# Shaping a minibinder against a Thermoprotei class II aldolase/adducin family protein

The target was a class II aldolase/adducin family protein from Thermoprotei.

Target sequence: MSLELKMKVAQGMKRLYERDLVSSLGGNLSARTDDGRVFITPSGSPKWELTEEDIVEVDLNGSVLSGKLKPSSELPSHLLIYRERTDVFAVAHAHPPHAVALATAGFLKEPPHVTPEEVLYLRRLSVLEFAPPGIKTAQAISSAVHSSDVIVVKNHGAFSMGKSIEEAIARIEILEEASKIIFMQLLLGRLPMRIPDNLVEEILETYKKT

Starting binder sequence: SRERRLRLFQEALELFRRRYEANKAAYEALKENGMSPSSREEFEEFLREIEDEIRQAERIVEELR

Predicted structure:
Amino acid sequence: MSLELKMKVAQGMKRLYERDLVSSLGGNLSARTDDGRVFITPSGSPKWELTEEDIVEVDLNGSVLSGKLKPSSELPSHLLIYRERTDVFAVAHAHPPHAVALATAGFLKEPPHVTPEEVLYLRRLSVLEFAPPGIKTAQAISSAVHSSDVIVVKNHGAFSMGKSIEEAIARIEILEEASKIIFMQLLLGRLPMRIPDNLVEEILETYKKT
Amino acid sequence: SRERRLRLFQEALELFRRRYEANKAAYEALKENGMSPSSREEFEEFLREIEDEIRQAERIVEELR
């Protein structure tokens, strides 16, 4: 149970690293239990080497319950999300390079709607002005936490929310793939081209997912 | 640099082709569920626009070879 969740958090963080969504010292991933225990990656540790022994257990107030390492410096943002969204059980913070670059340059303001998978699973996207990691980022994301499933902070990174670790990671991966499509369109000298809005609605209606 | 540019646009071509196939599959699924004629025509035009992206990327790749 606790060991199982710690293993999943460590494995999920390695996944993000393997997919080039974080650097070796960047990014963080957490998962929450029903009773309010949070398992989060440590600060300052190489993400490709993490094991379940490195995962830190905290309560929703940020008190360390177990683990010998210091929790991620982004813990305030993870805890804010969990306190505000009782439907969220995993939070991923990553640095998707195409998504962050496009958002910072003003080309990513809302869900891109470039593929059906992105329409179905990315859901709600917010883009916020820069805030430094830690409490300032937590304060910034509070304005969007109830209206978003992914939040991109310009010149910083993205936070995704999920019912599971797999969903939180998938949202980052899907966001980055959609952003890469837009990036390639721009390289061709084309404007971003999206699925027409009425067809987006038909996709959502036909394939309603929770 | 020319070789790097070739790889970049080969990646673009692959992405656009996958994008086309995903949207084509969604089109076929929606059509089975009774799309209006105007919605079918609109989605078909969108698919043609993706084909145009692919053709443009193909031309660039050919020029860089």

Every structure and binding outcome here was predicted by computation, and none was measured in an assay.

## Both helices and the target's 177–202 stretch

Step 1 was p.Ser39Lys, in the binder's second helix, where the serine had hydrogen-bonded to the target's Glu202. The change was predicted to be neutral and was not kept. Lysine formed a salt bridge with Glu202 and lay against the target's Leu199, perhaps just trading one polar contact for another of similar worth.

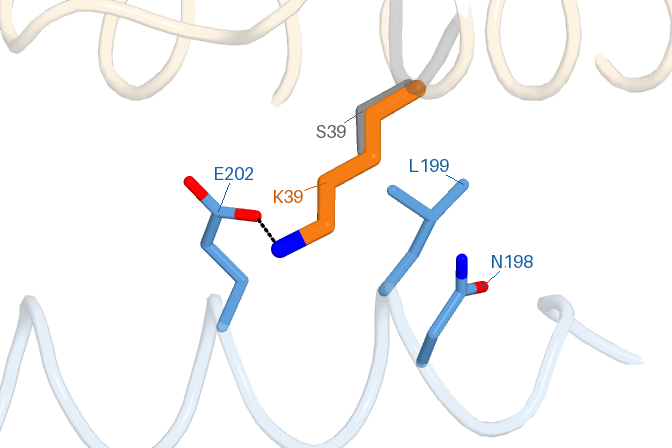
The p.Ser39Lys change beside the target's Asn198, Leu199 and Glu202, with the old side chain gray, the new one orange and target residues blue. Each close-up shows one of several predicted models, with close polar atoms joined by dashes; a bond that most other predictions lack is treated as absent in the text.

Step 2 was p.Phe16His/p.Phe43Leu/p.Phe46Tyr. Phe16, in the first helix, had rested on the target's Met184, Gln185 and Leu188. In the second helix, Phe43 had met the target's Leu199, and Phe46 had covered its Met193 through Pro196. Predicted binding was far weaker, and the binder could not be placed reliably. Smaller or more polar side chains probably suited these hydrophobic patches poorly, though no single change could be blamed.

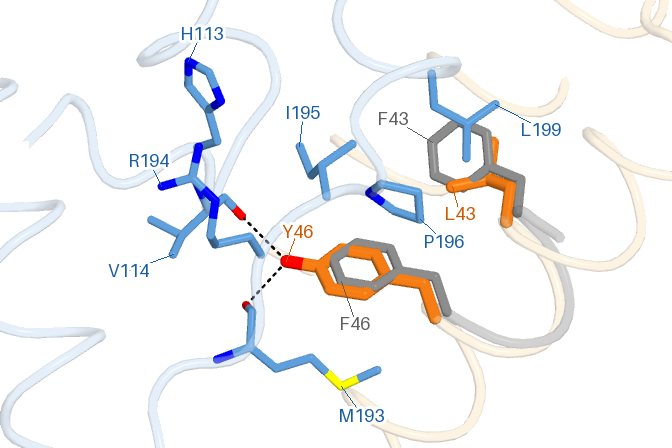
The p.Phe43Leu and p.Phe46Tyr changes near the target's Val114, Met193 through Pro196, and Leu199.

Step 3 was p.Arg19Tyr/p.Glu44Arg/p.Glu53Gln. Arg19 had hydrogen-bonded to the target's backbone at Val114 and Met193 while touching Thr115 and Ile181. Glu44 had no lasting target contact, and Glu53 had hydrogen-bonded to the target's Gln185 alongside Arg190 and Met193. The variant came out ahead in the prediction and became the best design so far, carrying all three changes forward.

Tyr19 settled against the target's Val114 and Ile181 and hydrogen-bonded to Gln185. Gln53 kept its own bond to Gln185, and Arg44 stayed clear of the target. A ring with a polar tip plausibly suited this partly hydrophobic site, but the tyrosine was never tested alone.

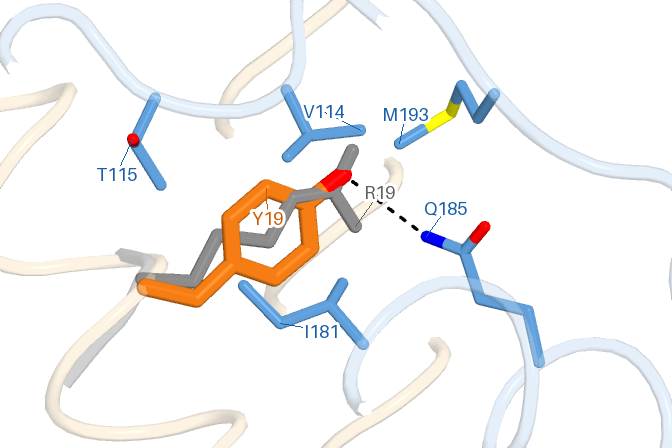
The p.Arg19Tyr change among the target's Val114, Thr115, Ile181, Gln185 and Met193.

Step 4 was p.Ala12Val/p.Ala25Tyr/p.Asp52Gln. Ala12 had sat against the target's Met184, while Ala25 and Asp52 had only grazed its Tyr207 and Arg190, respectively. The modelled interaction got much weaker, so the changes were dropped. Val12 still met Met184, Tyr25 found no stable partner, and Gln52 remained marginal. The binder's Leu8 lost Met184 and its Ala29 lost Tyr207, hinting that added bulk had nudged the first helix.

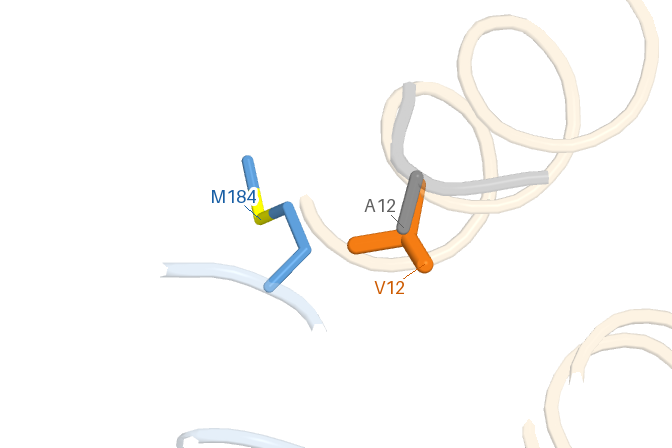
The p.Ala12Val change next to the target's Met184.

Step 5 tried p.Ser39Lys on the updated design, again replacing the serine that bonded to the target's Glu202. It came out level in the prediction and was left aside. The salt bridge and the contact with the target's Leu199 reappeared, while the binder's Ala29 lost touch with the target's Tyr207.

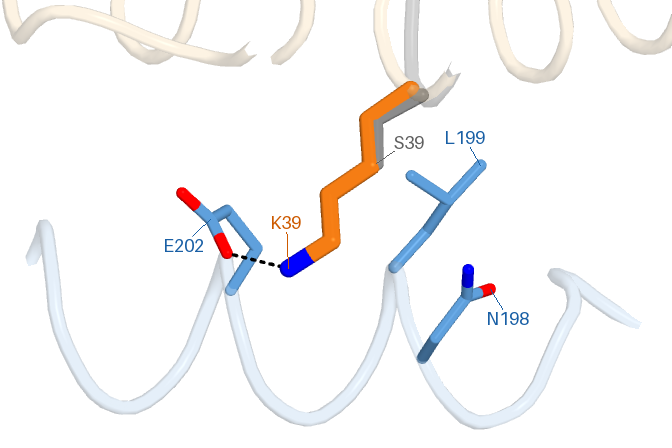
The p.Ser39Lys change with the target's Asn198, Leu199 and Glu202.

Step 6 was p.Leu15Ala, at a first-helix leucine that had leaned on the target's Lys180 and Ile181. It was predicted to be harmful and was discarded. Alanine hardly reached Ile181, and the binder's Leu8 lost the target's Met184. A methyl group was probably too short to cover the isoleucine and the hydrocarbon stem of the lysine.

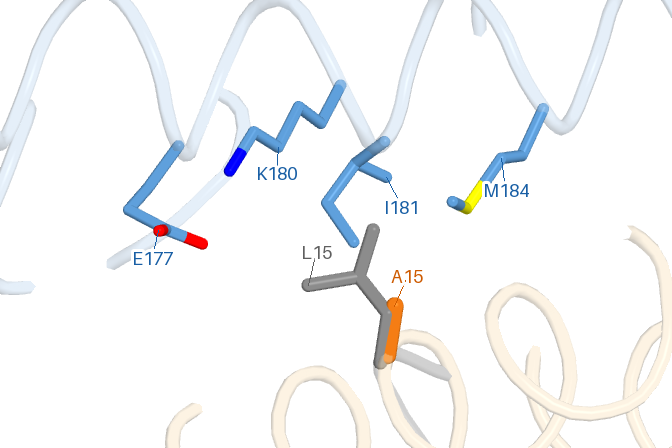
The p.Leu15Ala change facing the target's Glu177, Lys180, Ile181 and Met184.

## The target's loops and its helix around Tyr207

Step 7 was p.Leu8Phe/p.Leu30Ser/p.Phe46Met. Leu8 had touched the target's Met184 and Leu187, Leu30 its Glu202, Ile203 and Thr206, and Phe46 its Met193 through Pro196. This combination fell far behind in the prediction and was rejected. Phe8 additionally reached the target's Phe183, but Ser30 held no regular contact and Met46 missed Pro196. Lost hydrophobic coverage at those two sites likely outweighed any gain.

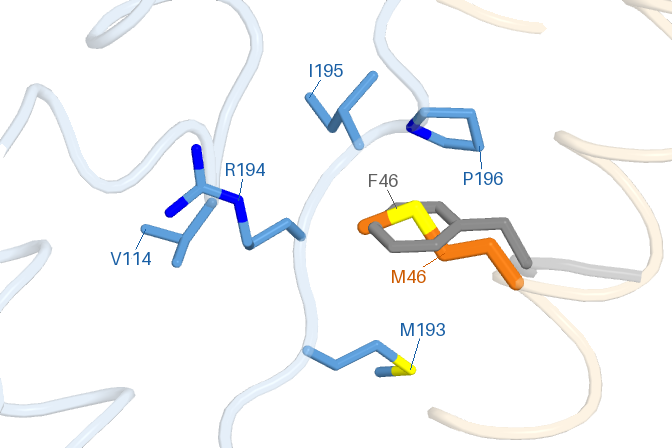
The p.Phe46Met change near the target's Val114 and Met193 through Pro196.

Step 8 was p.Asn23Tyr. This first-helix asparagine had hydrogen-bonded to the backbone of the target's Val114 and rested against Pro116. Predicted binding was much weaker, and the asparagine stayed. Tyrosine touched the target's Pro116, Ile195 and Ile203 but gave up the backbone bond. The binder's Phe16 also lost the target's Gln185 and Leu188, suggesting that the large ring had shifted the helix.

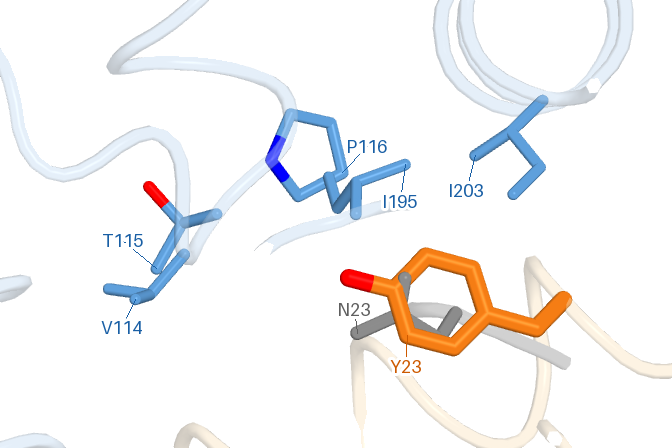
The p.Asn23Tyr change among the target's Val114, Thr115, Pro116, Ile195 and Ile203.

Step 9 was p.Ile50Met, at a second-helix residue that had merely brushed the target's Met193. It was predicted to be strongly deleterious and was not retained. Methionine made fuller contact with Met193, and the binder's Glu11 gained a salt bridge to the target's Lys180, while the binder's Tyr19 lost the target's Val114. These contacts did not readily explain so large a drop.

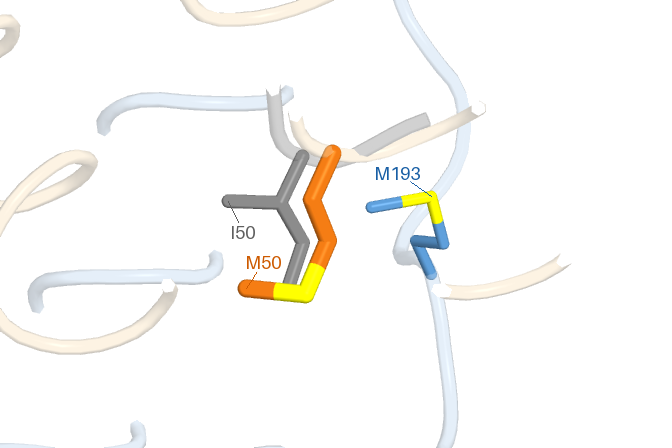
The p.Ile50Met change beside the target's Met193.

Step 10 was p.Ala29Phe, near the end of the first helix, where alanine had touched the target's Tyr207. The modelled interaction got stronger, and this became the best design so far. Phenylalanine spread across the target's Thr206, Tyr207 and Thr210, with no contacts lost elsewhere. As the only change, it earned the credit, probably by covering surface that alanine could not reach.

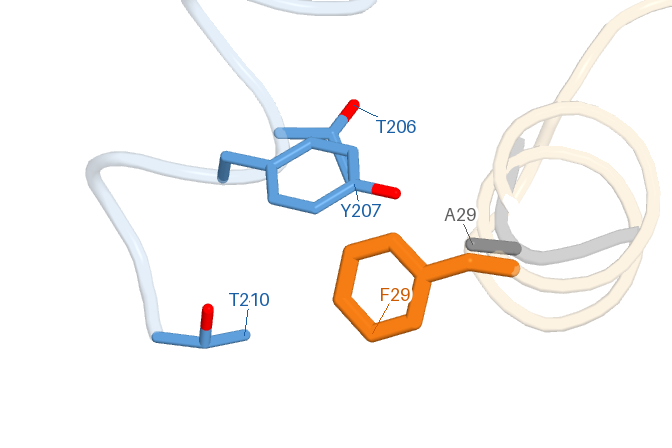
The p.Ala29Phe change with the target's Thr206, Tyr207 and Thr210.

Step 11 was p.Phe29Ile/p.Leu30Phe/p.Glu42Asp. Phe29 had covered the target's Thr206, Tyr207 and Thr210, and Leu30 its Glu202, Ile203 and Thr206. In the second helix, Glu42 had lain along the target's Pro196 and Leu199 and hydrogen-bonded to Asn198. The set was predicted to be very harmful and was abandoned. Ile29 had no persistent contact, Phe30 missed Glu202, and the shorter Asp42 kept only the hydrogen bond. The thinner coverage of this target helix was a likely cause.

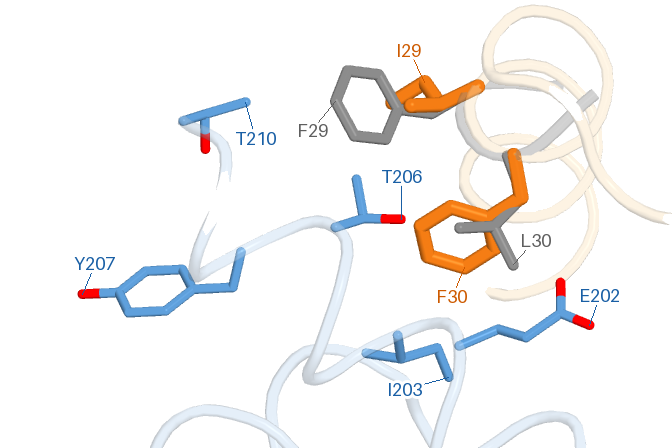
The p.Phe29Ile and p.Leu30Phe changes along the target's Glu202, Ile203, Thr206, Tyr207 and Thr210.

## Around the target's Ile181 and Met184

Step 12 was p.Phe16Tyr/p.Asn23Leu/p.Phe29Val. Phe16 had contacted the target's Met184, Gln185 and Leu188, Asn23 its Val114 backbone and Pro116, and Phe29 its Thr206, Tyr207 and Thr210. The variant came out behind in the prediction and went no further.

Tyr16 left Leu188 and hydrogen-bonded to the target's Ile181 backbone and Gln185, while the binder's Tyr19 and Gln53 lost their bonds to Gln185. Leu23 kept only Pro116, although Tyr19 now bonded to the Val114 backbone, and Val29 reached only Tyr207. The new hydrogen bonds seemed mostly to replace old ones, leaving the lost packing uncompensated.

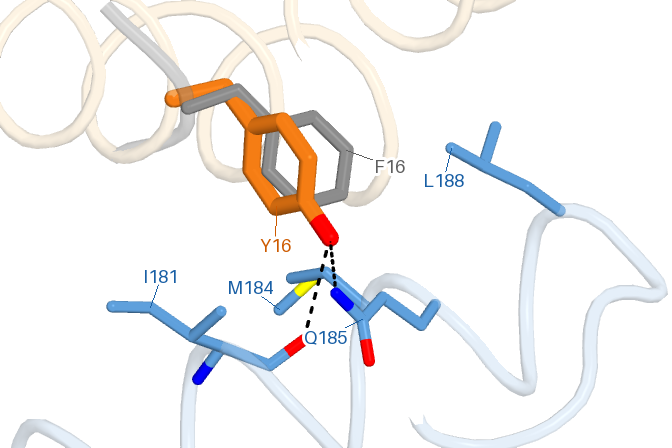
The p.Phe16Tyr change among the target's Ile181, Met184, Gln185 and Leu188.

Step 13 was p.Leu15Val/p.Arg18His/p.Ala22Gly. Leu15 had met the target's Lys180 and Ile181, Arg18 had formed a salt bridge with its Glu177, and Ala22 had skimmed its Pro116. Together the changes were predicted to be harmless, but they brought no gain and were not kept. Unlike alanine earlier, Val15 held Lys180 and Ile181 and also reached the target's Met184. Gly22 stayed marginal and His18 lost the salt bridge, which suggested that the bridge was dispensable in this combination.

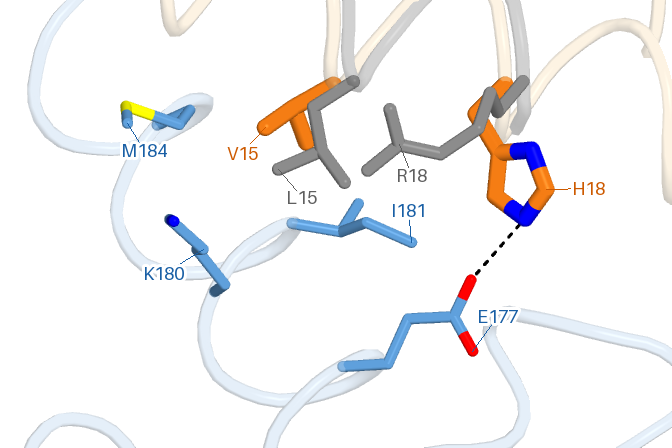
The p.Leu15Val and p.Arg18His changes facing the target's Glu177, Lys180, Ile181 and Met184.

Step 14 was p.Ala12Phe/p.Met35Tyr/p.Gln56Tyr. Ala12 had adjoined the target's Met184, and Met35, in the binder's loop, had lightly touched the target's Leu199 and Glu202. Gln56 had rested on the target's Leu188, hydrogen-bonding to its backbone and to Arg190. Predicted binding was far weaker, with no dependable binding arrangement, and the variant was dropped. Crowding at position 12 would fit the earlier valine result, but losing the glutamine's bonds could also have mattered.

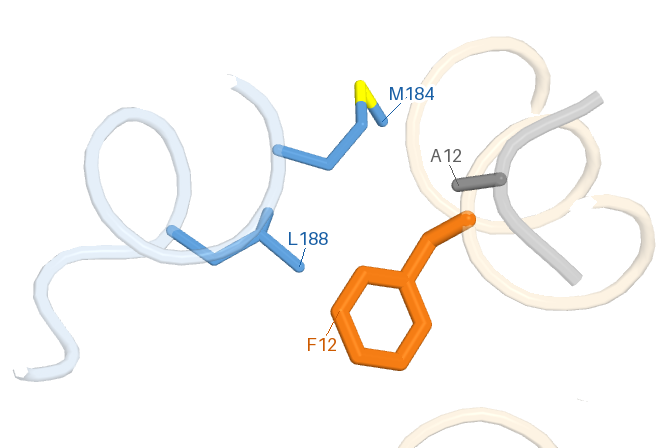
The p.Ala12Phe change near the target's Met184 and Leu188.

## The second helix, from the target's Met193 to Glu202

Step 15 was p.Phe46Leu/p.Glu49Phe/p.Ile50Val. Phe46 had spanned the target's Met193 through Pro196, Glu49 had lain against Met193, and Ile50 had just reached it. The trio was predicted to be highly deleterious and was rejected. The model gave no trustworthy placement from which to read contacts. Every variant lacking the binder's Phe46 had fared poorly, suggesting that its flat ring suited this loop, although other changes always accompanied its loss.

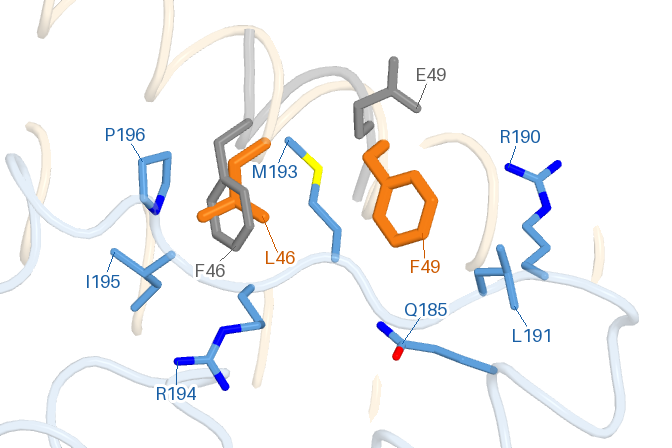
The p.Phe46Leu and p.Glu49Phe changes near the target's Gln185, Arg190, Leu191 and Met193 through Pro196.

Step 16 returned to p.Ser39Lys, where serine still hydrogen-bonded to the target's Glu202. The modelled interaction was essentially unchanged, so serine remained. Lysine again paired with Glu202 and touched the target's Leu199, and the binder's Met35 moved against Glu202. The cost of taking charged groups out of water may have cancelled the salt bridge's benefit.

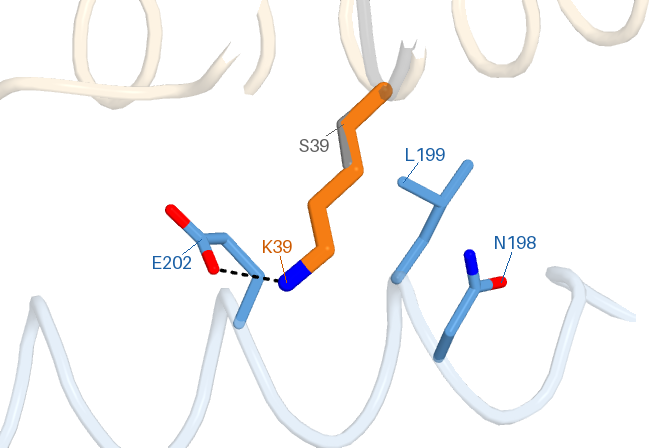
The p.Ser39Lys change alongside the target's Asn198, Leu199 and Glu202.

## What this target wants from a binder

The best design overall came from step 10 and carried p.Arg19Tyr/p.Ala29Phe/p.Glu44Arg/p.Glu53Gln. Its predicted binding was far stronger than that of the starting design, and its interface was modelled with confidence.

Final binder sequence: SRERRLRLFQEALELFRRYYEANKAAYEFLKENGMSPSSREEFREFLREIEDQIRQAERIVEELR

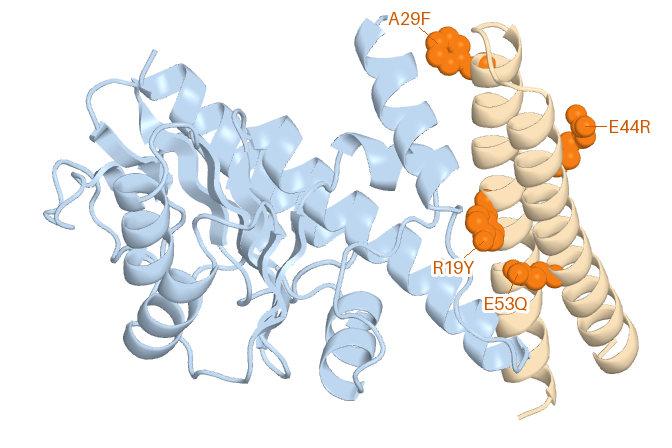
The whole final complex, with the target pale blue, the binder pale orange and the side chains that differ from the start as orange spheres.

The predictions favored well-fitted hydrophobic coverage. The clearest single-change evidence supported phenylalanine at binder position 29, over the target's Tyr207, and more than alanine at position 15, over the target's Ile181, where leucine or apparently valine served. Combined changes also pointed to keeping the binder's Phe16 on the target's Met184 and Leu188, Leu30 on its Ile203 and Thr206, and Phe46 on its 193–196 loop.

Among polar contacts, the predictions favored the binder's Asn23 against the target's Val114 backbone. Tyr19 and Gln53, both bonded to the target's Gln185, were favored as part of a group. Serine and lysine did equally well at binder position 39.

The predictions argued against a bulky ring at binder position 23, methionine in place of Ile50 and, less certainly, anything larger than alanine at position 12. Extra contacts alone did not ensure stronger predicted binding, and the one isolated gain came from covering more target surface while preserving the existing contacts.